The binder covered a stretch of β-strands on aldose 1-epimerase from Pseudomonas, a surface where hydrophobic side chains lay among charged and polar ones.

The target sequence was: MAPHLGASLVEWTLRSTGAPLLRPPAPQALENGLPGKLGCFPLIPWSNRIAQGGFDCPGGWLALEANSPNDPFPIHGSAWQQPWQVIEQSGQEALLQLDSLHPFAYCASLRIRLSGGQLQIAMLVTHTAKQPAWHGLGLHPYFPRTARTGYELECRASGSKYFLLYCPVGLDFFCIEPVSHPVNAHHLPGRPGLRLLEQGQSVALGFSMQCSLL

The binder, a nanobody, started as: QVQLVESGGGLVQAGGSLRLSCAASGFDIELFNMGWYRQAPGKEREFVAAISYSDGSTYYADSVKGRFTISRDNAKNTVYLQMNSLKPEDTAVYYCAVVKTARRRSTRGVDYWGQGTQVTVSS

Predicted structure:
């Protein structure tokens, strides 16, 4: 875990074989502060790119700026680029919290538990700003594409109606991202998968993976 | 959207029993610690019971230990509070809650509150 790097998971390996179950961290990824080179990070309060430089909320237009080099669109929300506070931790579990003011006030909690070859992730995001805003959420896990040990990951998700599969050419990873909404949902008819939250209202996402050797 | 809706409250004579239900929607309770709190008139909300998501361990306030039982049914996404040997002092609005940890008693450890259900115990 790297709480200071957007609550990123750094790595997850199978103890019996040493096989990585998430993409191993790139050299110096922790030193360079790069969540996109680690194993998994949260997507809060939206996933992927938002077009048109922002979106409408009941309190007016919410303007957003690009937040990643060489990408003209605001991407993946704000939580992945902020340090999270460790509330509790043990050898098997961590509870992290972020109180964000950007792009609007929200409080996010993330609990991660590793036990018995299962990785469990639970996210809860509460809108704390006075004016309502549209929320989405998700997770961005990176899976190794080249495996030398046979295994299965049985994945279960809740709070996500969508998955995004990202398979870049010539790289040794792929992503299956549980997300609540499609790309650019803020500008799609009906804002599918987004929830308009008033102060004190919450959305949640759960994701678990159980490893079995083949 | 996260919601918690309590039911099963009402009027009962001292020594009686009630079972409260808390129906959750918008998240799977199996991934979260859940609890019950109560608020008597003119008093602050106080801890009643909690159940851990990880191993099912249960925790109780001293005032209800041995009389109340928290349980959960993950398939129905519902948390229960069985209240036996009720006393007039148990009269309160009972709130289901999502809590950060099952061992923490403070209301500051609550992430989300339910709507509440009234329990009234007559002498």
């Amino acid at each position: 875990m790297a709480p200071h790097l957007g609550a990123s998971l750094v790595e997850w390996t199978l103890r019996s074989t040493g096989a990585p179950l998430l993409r191993p961290p790139a050299p110096q990824a922790l030193e360079n502060g790069l969540p996109g080179k680690l194993g998994c990070f949260p997507l809060i309060p939206w996933s992927n790119r938002i077009a048109q430089g922002g979106f409408d909320c009941p309190g007016g237009w919410l303007a957003l700026e690009a937040n990643s080099p060489n990408d003209p669109f605001p991407i993946h929300g704000s939580a992945w680029q902020q340090p999270w506070q460790v509330i509790e931790q043990s050898g098997q579990e961590a509870l992290l919290q972020l109180d964000s003011l950007h792009p609007f006030a929200y409080c996010a909690s993330l609990r991660i538990r590793l036990s018995g070859g299962q990785l469990q992730i639970a996210m809860l995001v509460t809108h704390t700003a006075k004016q309502p805003a549209w929320h989405g959420l998700g997770l961005h896990p990176y899976f190794p594409r080249t495996a030398r040990t046979g295994y299965e990951l049985e994945c279960r998700a809740s709070g996500s109606k969508y998955f995004l599969l990202y398979c870049p050419v010539g790289l040794d990873f792929f992503c299956i991202e549980p997300v609540s909404h499609p790309v650019n949902a803020h500008h799609l008819p009906g804002r599918p998968g987004l929830r308009l939250l008033e102060q004190g209202q919450s959305v949640a996402l759960g994701f678990s993976m159980q490893c079995s050797l083949l | 959207q996260v919601q918690l809706v309590e039911s099963g409250g009402g009027l009962v004579q001292a020594g009686g029993s009630l079972r409260l239900s808390c129906a959750a929607s918008g998240f799977d309770i199996e991934l979260f610690n859940m609890g019950w709190y109560r608020q008597a008139p003119g008093k602050e909300r106080e801890f009643v019971a909690a159940i851990s998501y990880s191993d099912g361990s249960t925790y109780y306030a001293d005032s209800v230990k041995g009389r109340f039982t928290i349980s959960r049914d993950n398939a129905k996404n519902t948390v229960y509070l069985q209240m036996n040997s009720l006393k007039p002092e148990d009269t309160a609005v009972y709130y289901c809650a999502v809590v950060k940890t099952a061992r923490r008693r403070s209301t500051r450890g609550v992430d989300y509150w339910g709507q509440g259900t009234q329990v009234t115990v007559s002498s």

Numbering runs sequentially along each chain, not by an antibody scheme. All structures and binding effects described here came from prediction rather than measurement. Each mutant was built on, and compared with, the best design so far, called the template.

## Mutant 1: Y53W

The binder's Tyr53, in CDR2, hydrogen-bonded to target Glu93 and Arg111 and lay against Arg111 and Arg113. The swap was predicted to impair binding. Tryptophan still rested on both arginines and reached target Gln120, but made neither hydrogen bond. New bonds from binder Ser54 to Glu93 and Arg113 apparently fell short of compensating.

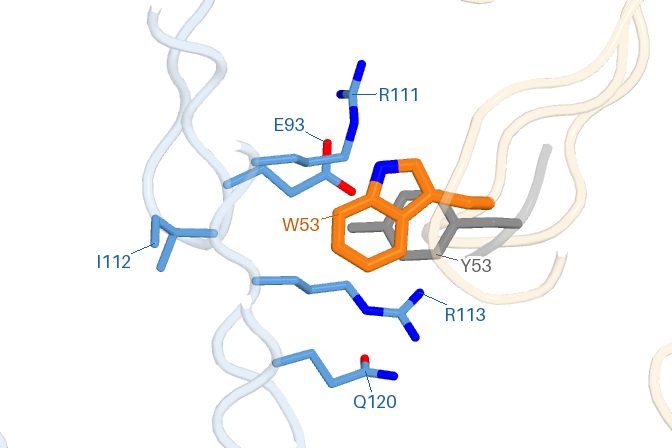
Y53W, with the old side chain gray, the new one orange, and target residues including Glu93, Arg111 and Arg113 blue. Only one of the repeated predictions is pictured each time, with dashes for its possible hydrogen bonds; the discussion ignores those that don't recur across predictions.

## Mutant 2: F27Q/T101D

Binder Phe27, in CDR1, grazed target Ala204, while Thr101, in CDR3, packed against target Glu88. This mutant was far inferior by the score and could not be placed reliably. Aspartate may have repelled Glu88, or losing the phenylalanine may have unsettled CDR1.

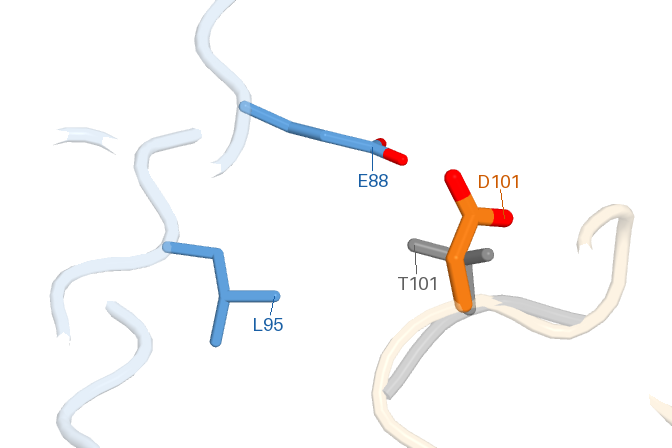
T101D, overlaid on the template's pose, with target Glu88 and Leu95.

## Mutant 3: Y53F/A102P

These swaps removed the hydroxyl of binder Tyr53, partner to target Glu93 and Arg111, and put proline at CDR3's Ala102, which had no lasting contact. Predicted binding was much worse. No trustworthy arrangement emerged, and either lost hydrogen bonding or a constrained loop could have been responsible.

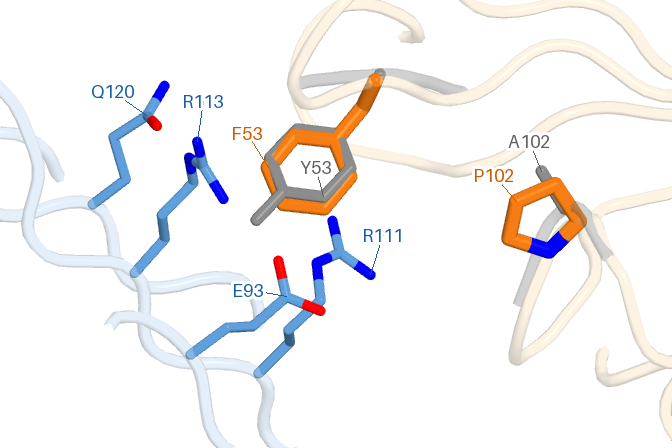
Y53F/A102P, overlaid on the template's pose, with target Glu93, Arg111 and Arg113.

## Mutant 4: L31F/T101L

In CDR1, binder Leu31 touched target Gly206 and made a backbone hydrogen bond to Arg111; binder Thr101 sat against target Glu88. The pair was predicted to improve binding and became the template. Phe31 spread across target Ser158, Gly206 and Phe207, while Leu101 touched both Glu88 and Leu95. Binder Phe32 also gained target Met123 and Ala204, and binder Arg103 formed a salt bridge with Glu88. Larger hydrophobic side chains probably filled the interface better, though this mutant could not apportion the credit.

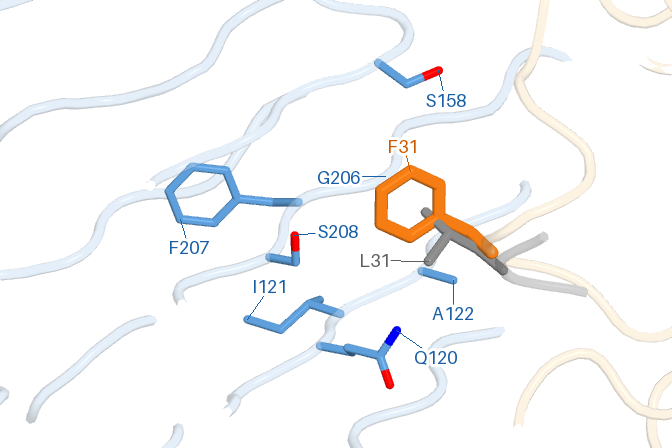
L31F, with target residues including Ser158, Gly206 and Phe207.

## Mutant 5: N33D

The binder's Asn33, in CDR1, only brushed target Arg111. Aspartate there was predicted to be strongly deleterious. It formed a salt bridge with Arg111, and binder Ser54 gained a hydrogen bond to target Arg113, but binder Tyr53 lost its bond to target Glu93. The added charge may have disturbed an existing polar network.

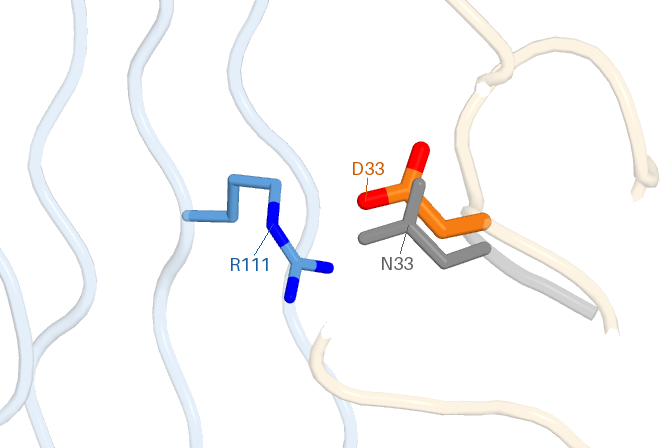
N33D, with target Arg111.

## Mutant 6: N33R/S54G

Binder Asn33, at the fringe of target Arg111, changed together with CDR2's Ser54, which rested on target Arg113. The result was inferior by the score. Arg33 paired with target Glu93 but approached the like-charged Arg111, and Gly54 scarcely reached Arg113. Binder Leu101 gained target Ile87, while binder Phe32 lost Leu124 and binder Arg103 lost Glu88. Repulsion and reduced packing could both have contributed.

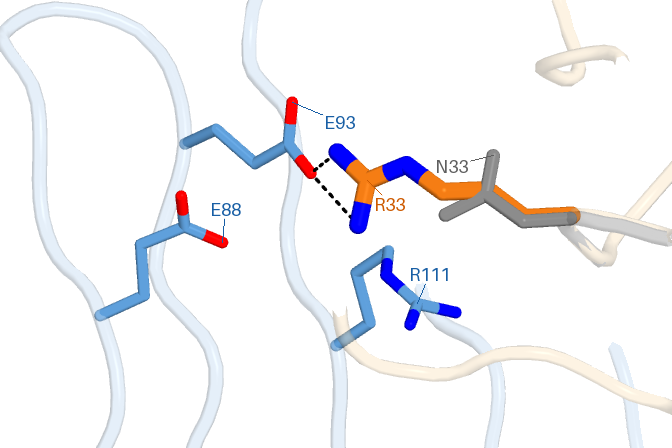
N33R, with target Glu88, Glu93 and Arg111.

## Mutant 7: R104I

In the template, CDR3's Arg104 formed a salt bridge with target Glu88. The isoleucine mutant was predicted to bind far worse. Ile104 found no stable partner, and although binder Ala102 now touched Glu88, binder Lys100 lost target Gln97 and binder Leu101 lost Glu88 and Leu95. The salt bridge had probably steadied much of the loop.

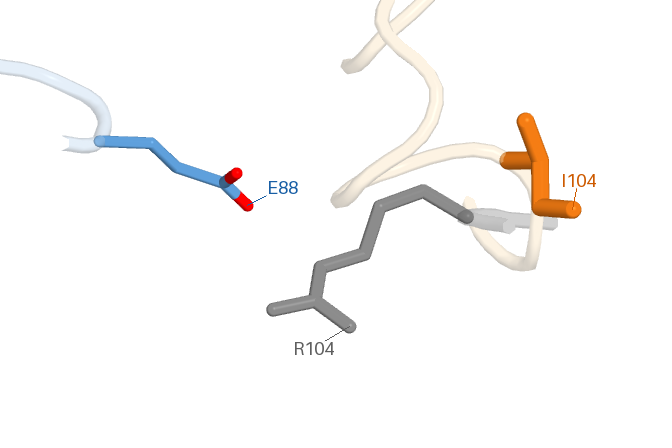
R104I, with target Glu88.

## Mutant 8: G109W

Binder Gly109, in CDR3, had no persistent contact with the target. The tryptophan mutant was superior by the score and became the template, keeping L31F/T101L. Its indole ring lay against target Ile87, probably burying additional hydrophobic surface without displacing other contacts.

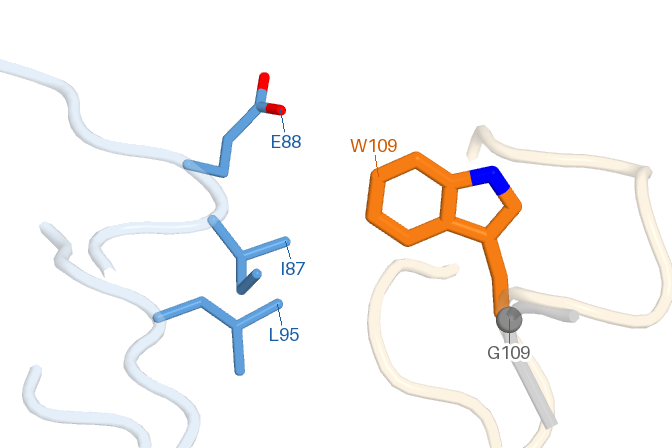
G109W, with target Ile87, Glu88 and Leu95.

## Mutant 9: N33D/D55G

Binder Asn33 skimmed target Arg111, and Asp55, in CDR2, had no regular partner on the target. Together the swaps were predicted to be neutral, so the template stayed. Asp33 now paired with target Arg113, while Gly55 remained out of contact. Binder Phe31 and Tyr53 gained target Gln120, but Tyr53 lost Glu93 and Arg111, and binder Ser54 left Arg113. Gains and losses seemingly balanced in a rearranged patch.

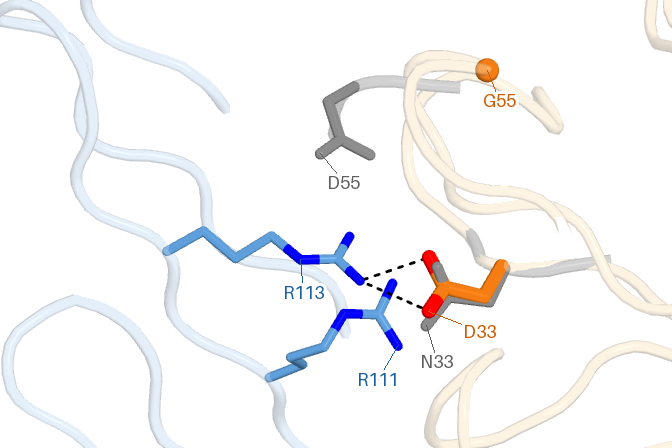
N33D/D55G, with target Arg111 and Arg113.

## Mutant 10: N33D

The swap at binder Asn33, still just touching target Arg111, was next made alone on the Trp109 template. It was predicted to impair binding. Asp33 again bridged to Arg111 and binder Tyr53 again lost target Glu93, while binder Val98 picked up target Leu124. Comparison with the previous mutant suggested that D55G had offset the cost, perhaps by removing a negative charge or loosening CDR2.

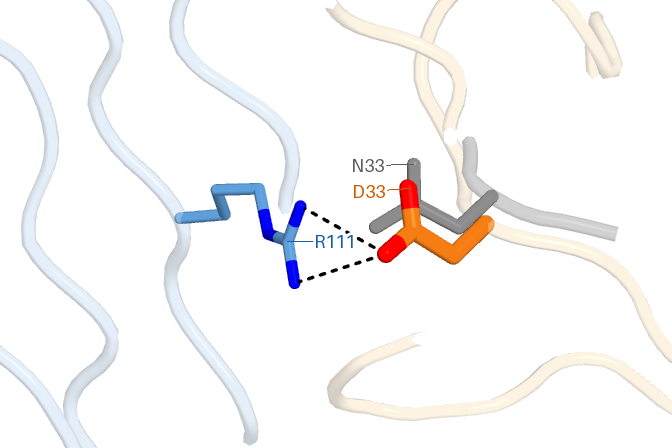
N33D, with target Arg111.

## Mutant 11: Y53K/S54D

Binder Tyr53 bonded to target Glu93 and lay on Arg111 and Arg113, the latter also touched by binder Ser54. With both replaced, the mutant was far inferior by the score, and its placement was uncertain. Lysine may have been a poor substitute for a flat ring beside two arginines, though its effect could not be separated from the aspartate's.

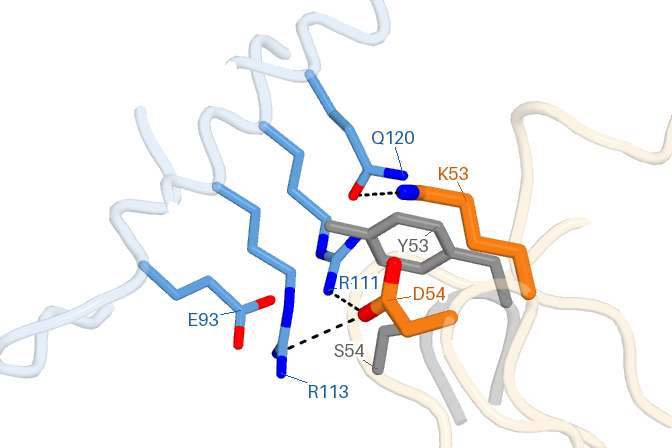
Y53K/S54D, with target Glu93, Arg111 and Arg113.

## Mutant 12: Y53D/R104G

This pair replaced binder Tyr53, on target Glu93, Arg111 and Arg113, and binder Arg104, paired with target Glu88. It was predicted to be highly deleterious. Asp53 formed a salt bridge with Arg111, Gly104 made no lasting contact, and the backbone of binder Arg103 bonded to Glu88. Binder Gln1, Phe32 and Lys100 lost target Leu197, Leu124 and Gln97, respectively. Giving up both anchors probably loosened the whole interface.

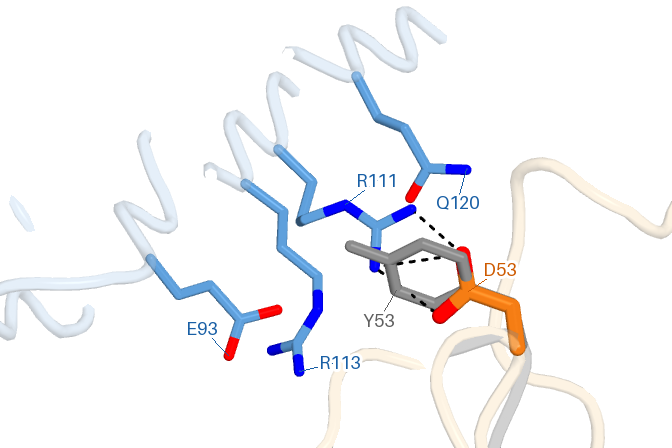
Y53D, with target Glu93, Arg111 and Arg113.

## Mutant 13: F31K/Y53S

Binder Phe31 covered target Ser158, Gly206 and Phe207, and binder Tyr53 engaged target Glu93, Arg111 and Arg113. The mutant was predicted to bind much worse and yielded no dependable complex. Removing two aromatic rings likely sacrificed too much packing, although their separate costs remained unknown.

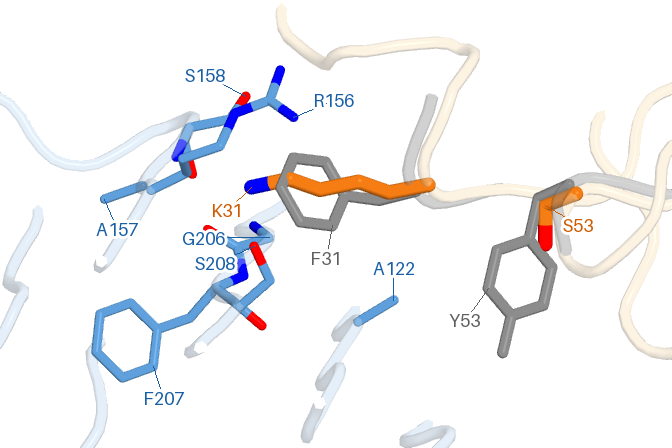
F31K/Y53S, overlaid on the template's pose, with target residues including Ser158, Gly206 and Phe207.

## Mutant 14: F31L

Binder Phe31, lying over target Ser158, Gly206 and Phe207, reverted to leucine. Predicted binding worsened. Leucine retained only Gly206; binder Asp28 also lost a backbone hydrogen bond to Ser158, binder Phe32 lost target Ala204, and binder Arg104 lost target Glu88. This single swap supported a contribution from the ring itself, probably through broader packing that helped seat the binder.

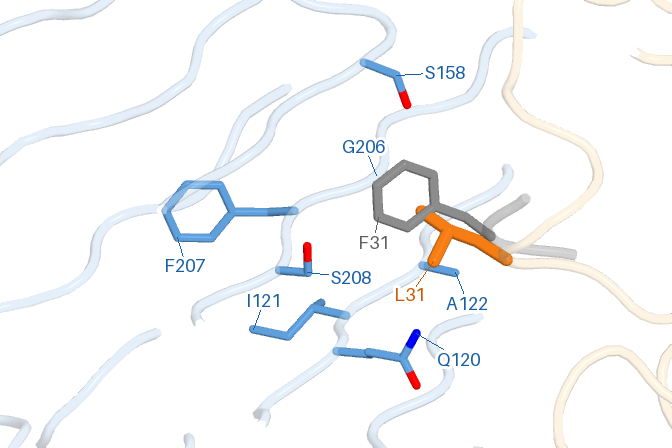
F31L, with target residues including Ser158, Gly206 and Phe207.

## Mutant 15: Y53F

Here the only change was removing binder Tyr53's hydroxyl, which hydrogen-bonded to target Glu93. The swap was predicted to impair binding severely. Phenylalanine still lay against target Arg111 and Arg113, so the ring alone seemed insufficient on this charged patch. Tryptophan's milder penalty, on an earlier template, may have reflected binder Ser54 taking over the Glu93 bond.

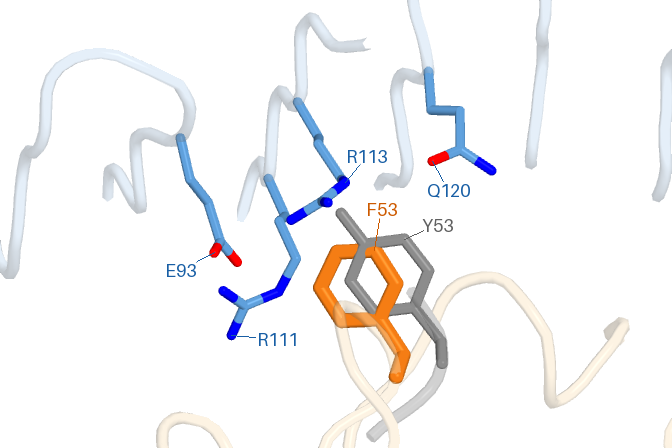
Y53F, with target Glu93, Arg111 and Arg113.

## Mutant 16: K100M/R103K

In CDR3, Lys100 packed against target Leu95, hydrogen-bonded to Gln97 and made a backbone bond to Arg111, while Arg103 paired with target Glu88. The swaps were predicted to be roughly neutral and were not kept. Met100 preserved only the Leu95 packing, and Lys103 had no steady partner. The contacts did not explain why these losses cost so little.

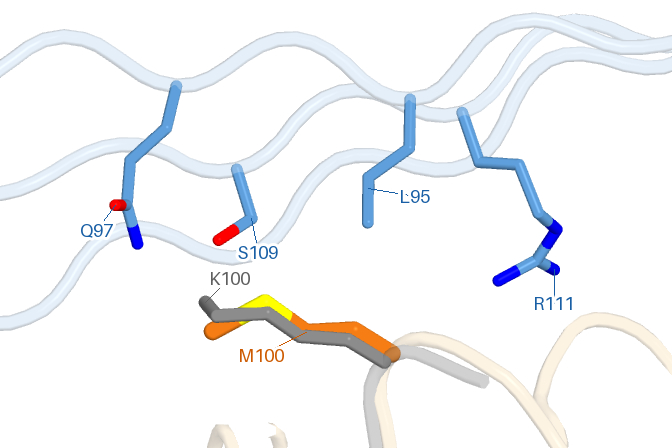
K100M, with target Leu95, Gln97, Ser109 and Arg111.

## What the predictions favored

The best design was mutant 8, carrying L31F/T101L/G109W. It was predicted to bind far better than the starting nanobody, with a confidently modelled interface.

Its sequence was: QVQLVESGGGLVQAGGSLRLSCAASGFDIEFFNMGWYRQAPGKEREFVAAISYSDGSTYYADSVKGRFTISRDNAKNTVYLQMNSLKPEDTAVYYCAVVKLARRRSTRWVDYWGQGTQVTVSS

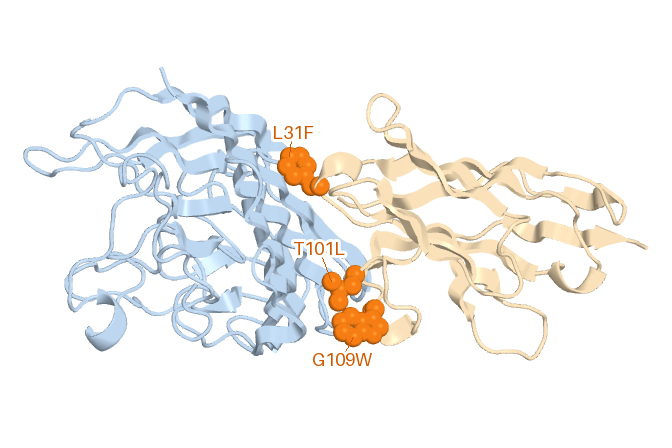
The final complex, with the target pale blue, the binder pale orange, and side chains differing from the start as orange spheres.

The predictions favored broad hydrophobic side chains on the binder: phenylalanine at 31 over target Gly206 and Phe207, and tryptophan at 109 against target Ile87. Leu101 on target Leu95 fitted that pattern but was never tested alone. Binder Phe32, over target Ala122 to Leu124, and Val2, backbone-bonded to target Ser202, also carried the interface but were never varied.

On the charged patches, the predictions favored tyrosine at binder position 53, supplying a ring for target Arg111 and Arg113 and a hydroxyl for Glu93, and arginine at 104 for target Glu88. Positions 100 and 103 tolerated the one conservative pair tried. The moves to avoid were replacing Tyr53 or Arg104, shrinking Phe31, and adding charge at 33, where new salt bridges came with lost contacts and never improved predicted binding.